The target is the epsilon subunit of the F1 part of ATP synthase from Bacteroidota, or possibly one domain of it. The binding site spans several strands and neighbouring loops, where nonpolar side chains lie among polar and charged ones.

Target sequence: MLLEIISPDKIIYSGEVTLVQLPGTKSSFEILKNHAHIISTLKKGTIRLIETGGTEKTFPVDGGLVENENNKIVVLTGGF

The starting design is an 84-residue minibinder that meets the site with two helices: DPPVVEIEARSPRELLARAAELAEAISRGELDPAGVRVELRPPRLEVRGPEQRRIFPRELRLFERFFRAAGLRLERPLSDFDPQ

Structure prediction before any mutation:
Amino acid sequence: MLLEIISPDKIIYSGEVTLVQLPGTKSSFEILKNHAHIISTLKKGTIRLIETGGTEKTFPVDGGLVENENNKIVVLTGGF
Amino acid sequence: DPPVVEIEARSPRELLARAAELAEAISRGELDPAGVRVELRPPRLEVRGPEQRRIFPRELRLFERFFRAAGLRLERPLSDFDPQ
């Protein structure tokens, strides 16, 4: 599945991933391949992802929005 | 009909910030989306640089999709604010 992490001015990350963990406003959650459509806000925390091939990466987020549709995940950061 | 709340923004970044504040308020239960109608009213939006011009419409569409899913009434589609 494809992940993009976007700030108001630029794309912070773009890559093929097998897992994304997100700090949802209500609770942390994970997106895996073929996850149902979701759109949700994020609170301050850390995005954790595993790339195809096994590399783990983390990105800070100070709030934002996430959508997953058809194995395409877009994260909007809260603008820091 | 619920009251209309007008929100004015002067830039693409400010419009996104106002949208993010509204989305967070809905998510925390601080705003009942059925209890208001919202009109975002930018007097003029200018996008600076090719990256922002490419990215801003995508950001607007995601917020609009969130608002529609939450049941918030927007008086104008956010696509009306796409820059040239």

All structures and binding effects described here are computed, not measured. Each variant makes replacements in the incumbent, the best binder so far. Residues belong to the binder unless identified as the target's.

## Positions 54 and 58

What impact do glutamine in place of Arg54 and lysine in place of Arg58 have on binding? Predicted strength falls sharply, and the starting design stays. On helix 2, Arg54 only grazes target Ile11, while Arg58 forms a salt bridge with target Glu4. The shorter lysine may bridge less well, but the variant cannot be placed reliably on the target.

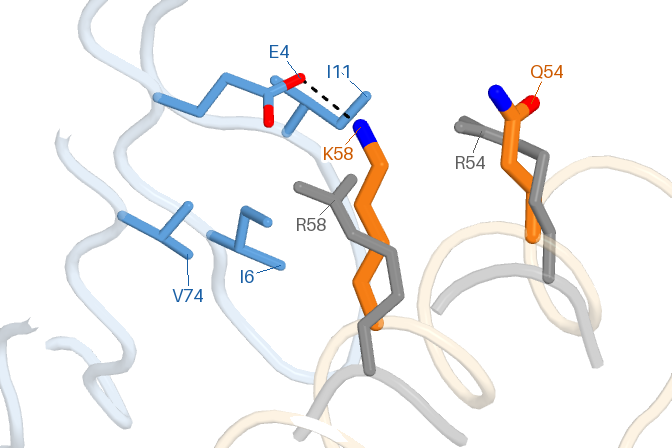
Lys58 and Gln54 near target Glu4 and Ile11, with old side chains gray, new ones orange and target residues blue. Each close-up shows one of several predicted models, with close polar atoms joined by dashes; the text goes by what most predictions agree on, which may be fewer bonds.

## Positions 24 and 42

Do glutamine in place of Glu24 and valine in place of Pro42 bring about stronger binding? Yes, stronger binding is predicted, and this becomes the incumbent. Where Glu24 on helix 1 hardly meets the target, Gln24 hydrogen-bonds to target Thr25 and the backbone of target Leu42. An amide can donate hydrogen bonds that a carboxylate cannot, which may explain the gain. Arg13 also gains contact with target Phe80. Loop position 42 makes no lasting contact either way, though it could contribute indirectly.

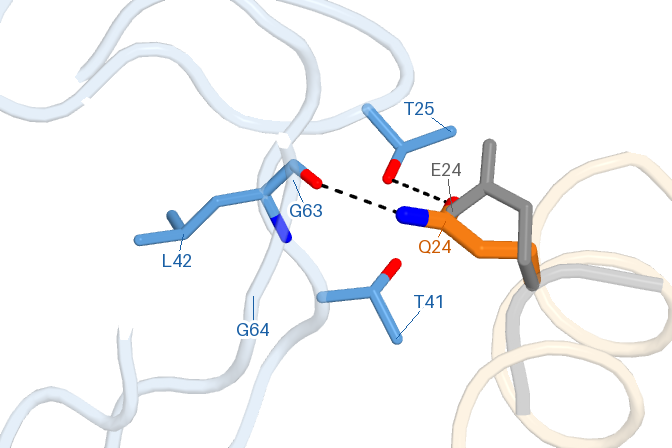
Glutamine in place of Glu24, beside target Thr25, Thr41 and Leu42.

## Positions 23 and 59

Are glycine in place of Ala23 and arginine in place of Glu59 favourable changes? They are predicted to be about neutral, so the incumbent stays. Position 23 skims target Thr41 before and after. Arg59 keeps glutamate's packing against target Pro8 and Leu76 and adds hydrogen bonds to the backbone of target Ile6 and Thr77. Negative charge therefore seems dispensable here.

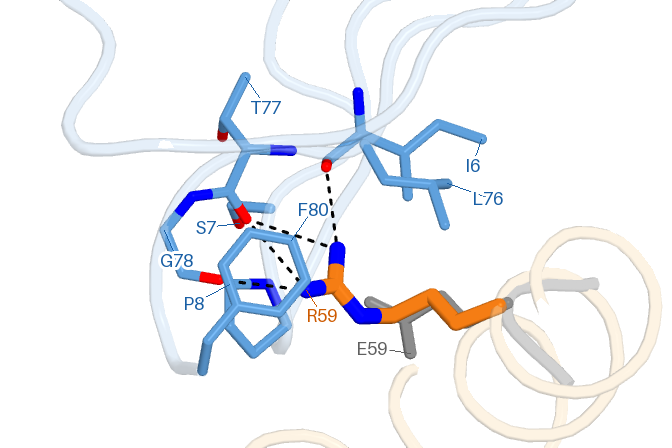
Arginine in place of Glu59, with target Ile6, Pro8, Leu76 and Thr77.

## Positions 17, 59 and 62

Is binding preserved with glutamine in place of Ala17, isoleucine in place of Glu59 and phenylalanine in place of Leu62? No, predicted binding is greatly reduced, and none is kept. Phe62 reaches target Val66 and Glu67 in addition to leucine's partners, but Ile59 loses target Pro8. On helix 1, positions 13, 16 and 17 all stop packing against target Phe80. The larger ring may disturb how the helices sit, though its effect is not isolated.

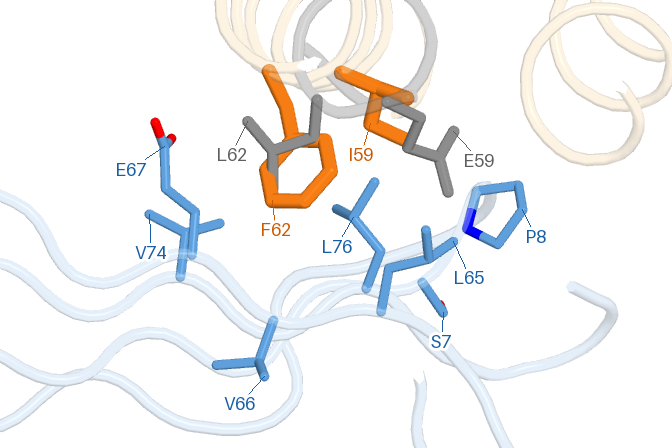
The Phe62 and Ile59 replacements, with target Pro8, Leu65, Val74 and Leu76.

## Positions 51, 52 and 75

Valine in place of Glu51, glutamate in place of Gln52 and aspartate in place of Glu75: keep or toss? Keep; computed binding improves, giving a new incumbent. Glu52 rests against target Asp9, which Gln52 only brushed, and Ile55 gains target Pro8, while Arg13 loses target Phe80. Position 51 remains peripheral, and loop position 75 has no stable contact. With an acid now beside an acid, the contacts do not readily explain the gain.

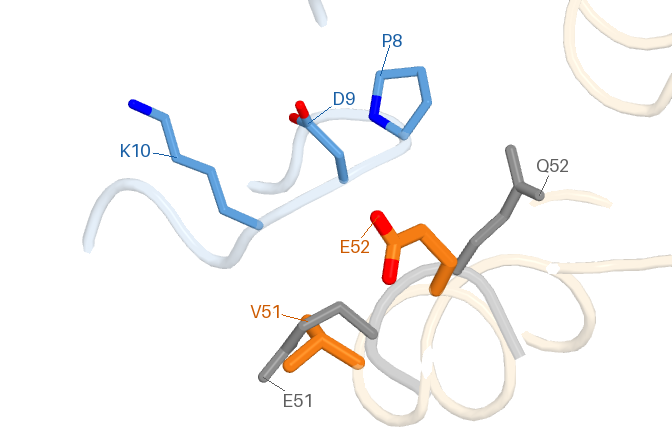
The Glu52 and Val51 replacements, near target Pro8, Asp9 and Lys10.

## Positions 51, 62 and 66

How do alanine in place of Val51, phenylalanine in place of Leu62 and glutamine in place of Phe66 affect binding? Modelled strength drops steeply, and the incumbent stands. Val51 is marginal, but Leu62 lies against target Leu65, Glu67, Val74 and Leu76, and Phe66 covers target Ile39, Thr41 and Leu65. No dependable pose emerges. Enlarging one side chain and making the other polar plausibly spoils this largely hydrophobic fit.

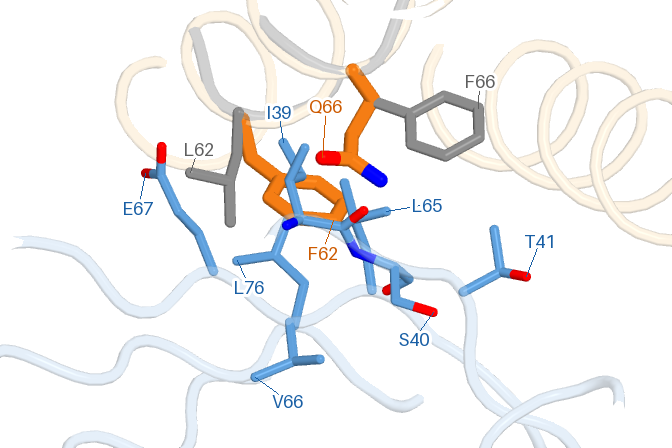
The Phe62 and Gln66 replacements laid onto the earlier pose, with target Ile39, Thr41, Leu65 and Leu76.

## Positions 16 and 17

Do isoleucine in place of Leu16 and glycine in place of Ala17 strengthen binding? Yes, predicted binding is stronger, and both enter the incumbent. Ile16 keeps target Phe80 but gives up target Pro8, and Gly17 loses alanine's contact with target Phe80. Arg13 also loses its salt bridge to target Asp9. On helix 2, however, Val51, Ile55 and Arg65 gain packing against target Asp9, Ser7 and Glu67 respectively. Reshaping helix 1 may let helix 2 settle better.

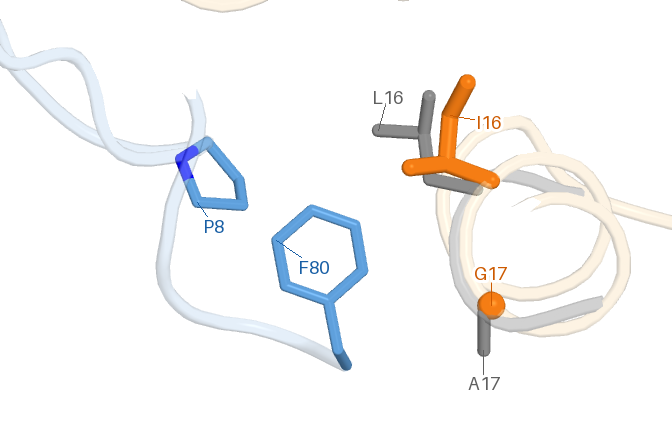
The Ile16 and Gly17 replacements, with target Pro8 and Phe80.

## Positions 24 and 62

Would glycine in place of Gln24 and arginine in place of Leu62 be favourable? No, they are predicted to be strongly unfavourable and are dropped. Gly24 forfeits the hydrogen bonds to target Thr25, Thr41 and Leu42. Arg62 forms a salt bridge with target Glu67 and still touches target Val74 and Leu76, but the binder shifts, bringing Arg58 near the like charge of target Lys72. The new bridge apparently cannot offset these costs.

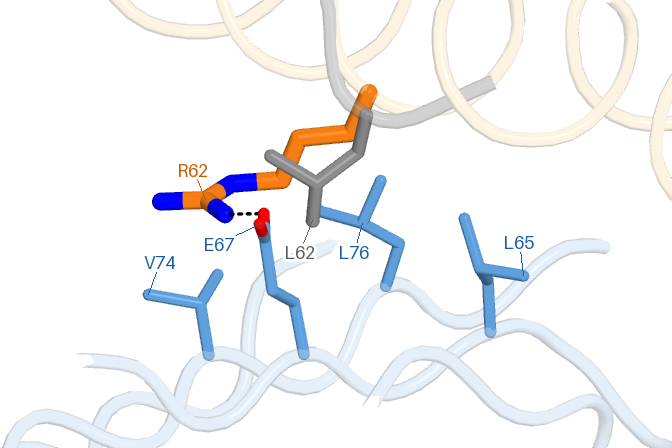
Arginine in place of Leu62, among target Leu65, Glu67, Val74 and Leu76.

## Positions 59 and 63

Does binding hold up with serine in place of Glu59 and leucine in place of Phe63? No, computed binding is reduced, so the incumbent remains. Both new residues still meet target Leu76, but Leu63 lacks the ring's contact with target Phe80, suggesting that aromatic reach helps. Other contacts rearrange too: Arg13 regains its salt bridge to target Asp9, and Gln24 loses its hydrogen bond to target Thr41.

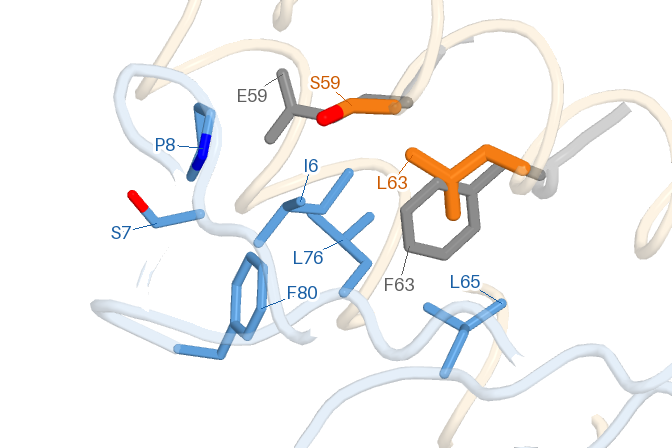
The Leu63 and Ser59 replacements, with target Leu65, Leu76 and Phe80.

## Positions 27, 58 and 65

Glutamine in place of Ser27, valine in place of Arg58 and tyrosine in place of Arg65: keep or toss? Toss; predicted binding is far worse. Gln27 lacks serine's hydrogen bond to target Thr41. Val58 still touches target Ile6 but cannot pair with target Glu4, and Tyr65 trades salt bridges with target Glu67 and Glu69 for packing against target Ile39. Lost charge pairing probably matters, even though Arg61 picks up target Glu67.

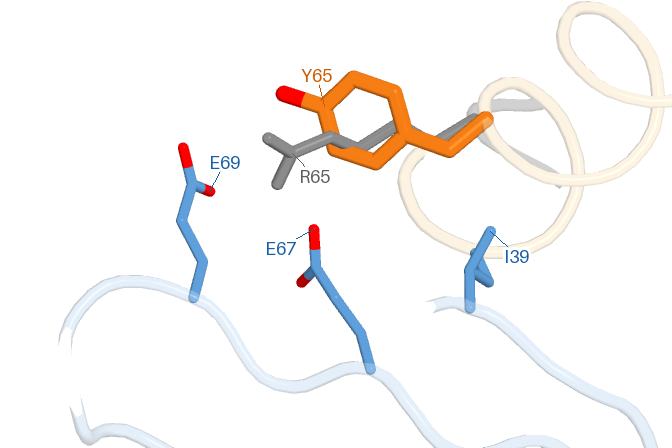
Tyrosine in place of Arg65, near target Ile39, Glu67 and Glu69.

## Positions 13 and 23

What do glutamine in place of Arg13 and methionine in place of Ala23 do to binding? Its expected strength decreases greatly, and neither is kept. Gln13 loses arginine's contact with target Pro8. Met23 presses against target Thr41 and Leu65, while Gln24 loses its hydrogen bonds to target Thr25 and Thr41. Bulk where alanine sat may push the neighbouring polar residues from their partners.

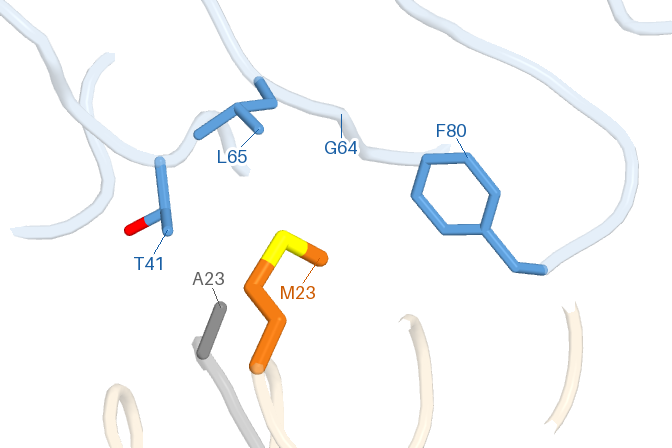
Methionine in place of Ala23, beside target Thr41 and Leu65.

## Positions 51, 59 and 63

Do isoleucine in place of Val51, leucine in place of Glu59 and tyrosine in place of Phe63 beat the incumbent? No, modelled binding weakens severely. Leu59 adds contact with target Ile6 and Pro8, but Ile55 loses target Ile6, Ile51 loosens from target Asp9 and Tyr63 misses target Phe80. Leucine may compete with its neighbour for space, and tyrosine's hydroxyl may suit the nonpolar patch poorly.

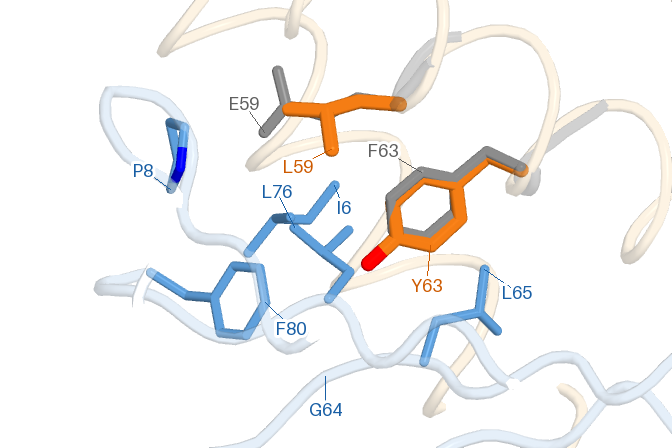
The Tyr63 and Leu59 replacements, with target Ile6, Pro8, Leu76 and Phe80.

## Positions 63 and 65

Could leucine in place of Phe63 and lysine in place of Arg65 be favourable? No, the prediction is unfavourable, and the incumbent stays. Lys65 retains the salt bridges to target Glu67 and Glu69, whereas Leu63 keeps target Leu65 but loses target Leu76 and Phe80. The missing ring is the likelier cause, as in the earlier Leu63 variant, although neither tests it alone.

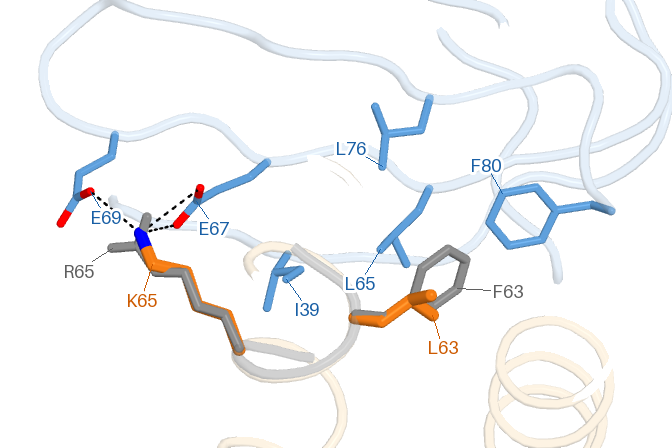
The Lys65 and Leu63 replacements, with target Glu67, Glu69, Leu76 and Phe80.

## Positions 28 and 82

Is binding preserved with proline in place of Arg28 and phenylalanine in place of Asp82? No, it is predicted to fall drastically, and both are discarded. Arg28 only grazes target Thr25 and loop residue Asp82 has no regular partner, so contacts do not explain why the variant lacks a reliable pose. Proline, having no backbone amide hydrogen, may disrupt helix 1.

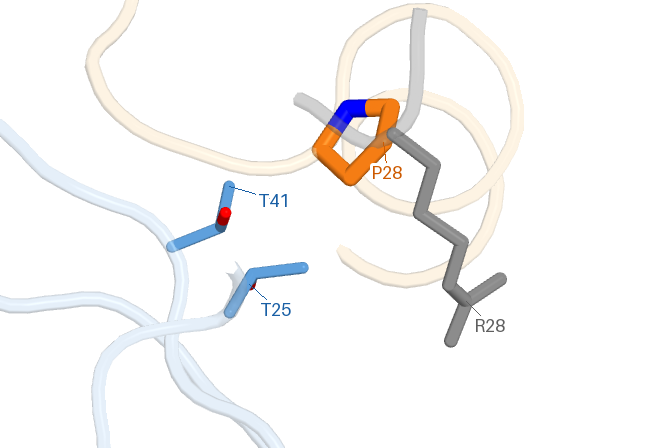
Proline in place of Arg28, near target Thr25 and Thr41.

## Positions 24 and 62 again

Arginine in place of Gln24 and alanine in place of Leu62: keep or toss? Toss; computed binding worsens greatly, and the binder's placement is uncertain. Arginine may be too long to reproduce glutamine's hydrogen bonds to target Thr25, Thr41 and Leu42, while alanine is probably too short to cover target Val74 and Leu76 as leucine does.

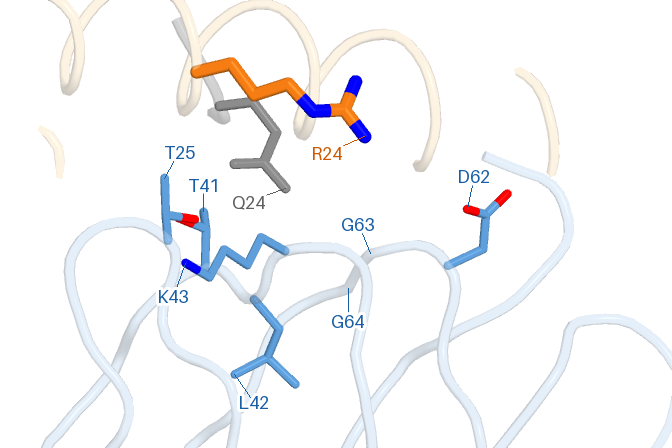
Arginine in place of Gln24, laid onto the earlier pose beside target Thr25, Thr41 and Leu42.

## Positions 59 and 69

What is the effect of leucine in place of both Glu59 and Ala69? Predicted binding strength declines steeply, leaving the incumbent in place. Position 69 stays at the fringe of target Ile39. Leu59 again extends from target Leu76 to target Ile6 and Pro8, but Ile55 loses target Ser7, Leu62 slips off target Val74 and Gln24 loses its bond to target Thr41. Extra local packing seems to come at the expense of the wider fit.

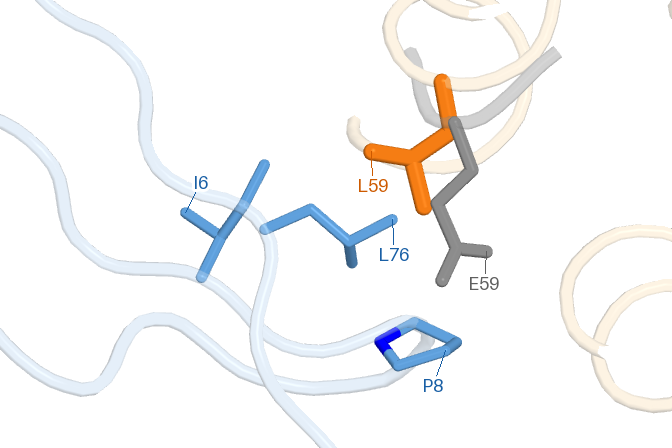
Leucine in place of Glu59, with target Ile6, Pro8 and Leu76.

## Positions 51 and 59

Do histidine in place of Val51 and aspartate in place of Glu59 yield stronger binding? No, it is expected to be much weaker, and neither is adopted. His51 adds hydrogen bonds to the backbone of target Ser7 and Lys10, and Asp59 still meets target Leu76. Yet Ile55 loses target Ser7 and Pro8, and Gln24 its bond to target Thr41. Either the larger histidine or the shorter acid could be unsettling them.

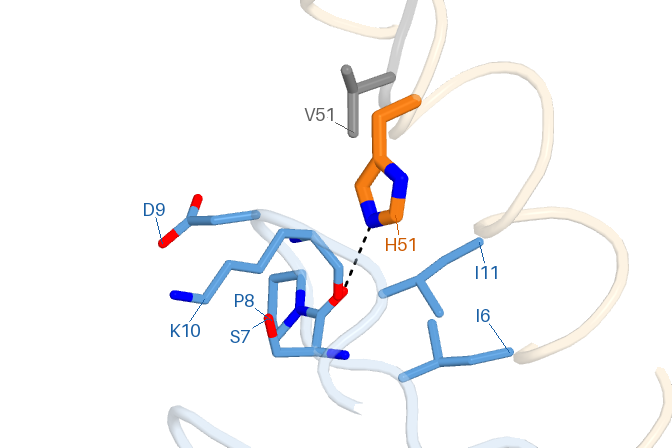
Histidine in place of Val51, beside target Ser7, Asp9 and Lys10.

## Positions 13, 63 and 65

Are proline in place of Arg13, serine in place of Phe63 and lysine in place of Arg65 favourable? No, they are computed to be highly unfavourable and are set aside. Without a trustworthy pose, the new contacts are unknown. Lysine kept arginine's salt bridges earlier, so suspicion falls on Ser63, too small and polar to cover target Leu65, Leu76 and Phe80, and on Pro13, which replaces a helix residue touching target Pro8.

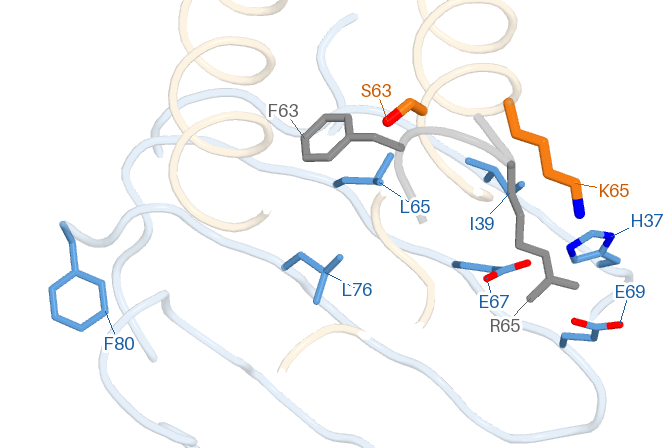
The Lys65 and Ser63 replacements, with target Leu65, Glu67, Glu69 and Leu76.

## Positions 23 and 54

Is binding maintained with glutamine in place of Ala23 and phenylalanine in place of Arg54? No, predicted binding is far lower, and the incumbent stands. Ala23 and Arg54 only brush target Thr41 and Ile11 respectively, and the variant has no convincing pose, so contacts say little. Crowding at position 23 would fit both the Met23 result and the tolerance of glycine.

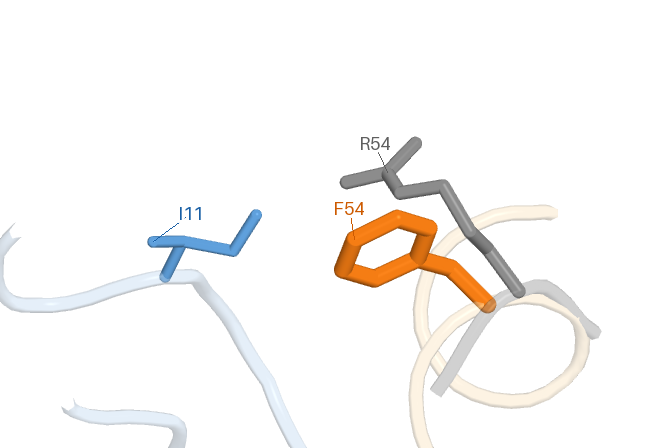
Phenylalanine in place of Arg54, laid onto the earlier pose near target Ile11.

## What this target wants

The best design carries Ile16, Gly17, Gln24, Val42, Val51, Glu52 and Asp75. It is predicted to bind far better than the starting design, with a confidently modelled interface.

Its sequence: DPPVVEIEARSPRELIGRAAELAQAISRGELDPAGVRVELRVPRLEVRGPVERRIFPRELRLFERFFRAAGLRLDRPLSDFDPQ

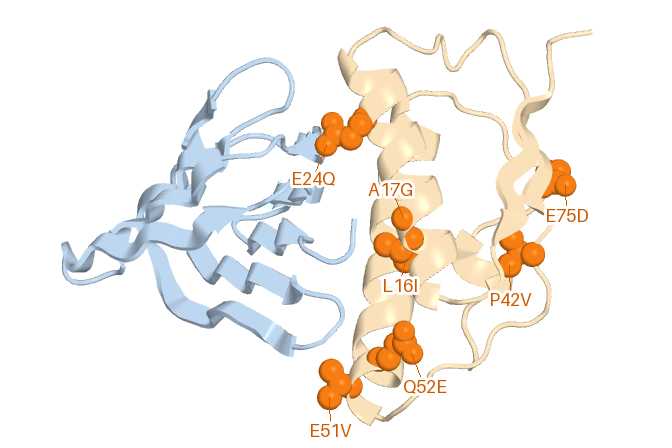
The final complex, with the target pale blue, the binder pale orange and side chains that differ from the start as orange spheres.

On helix 2, the predictions favour a closely fitted hydrophobic face. Ile55 lies along target Ile6 to Pro8, and Leu62 against target Val74 and Leu76. Phe63 covers target Leu65, Leu76 and Phe80, while Phe66 covers target Ile39, Thr41 and Leu65. Long positive side chains flank them, with Arg58 pairing with target Glu4 and Arg65 with target Glu67 and Glu69. Position 59 appears to suit a long side chain with a charged tip of either sign.

On helix 1, they favour neutral hydrogen-bonding residues, Gln24 and Ser27, facing target Thr25 and Thr41, with a small residue at position 23. Ile16 and Ala20 rest against target Phe80, and Arg13 against target Pro8.

The predictions argue against bulk at 23, resizing or charging Leu62, replacing either interface phenylalanine, removing the flanking positive charges or putting proline into helix 1. Because replacements always come in groups, these preferences are inferences. Variants that add a local contact often fare worse when established contacts elsewhere give way.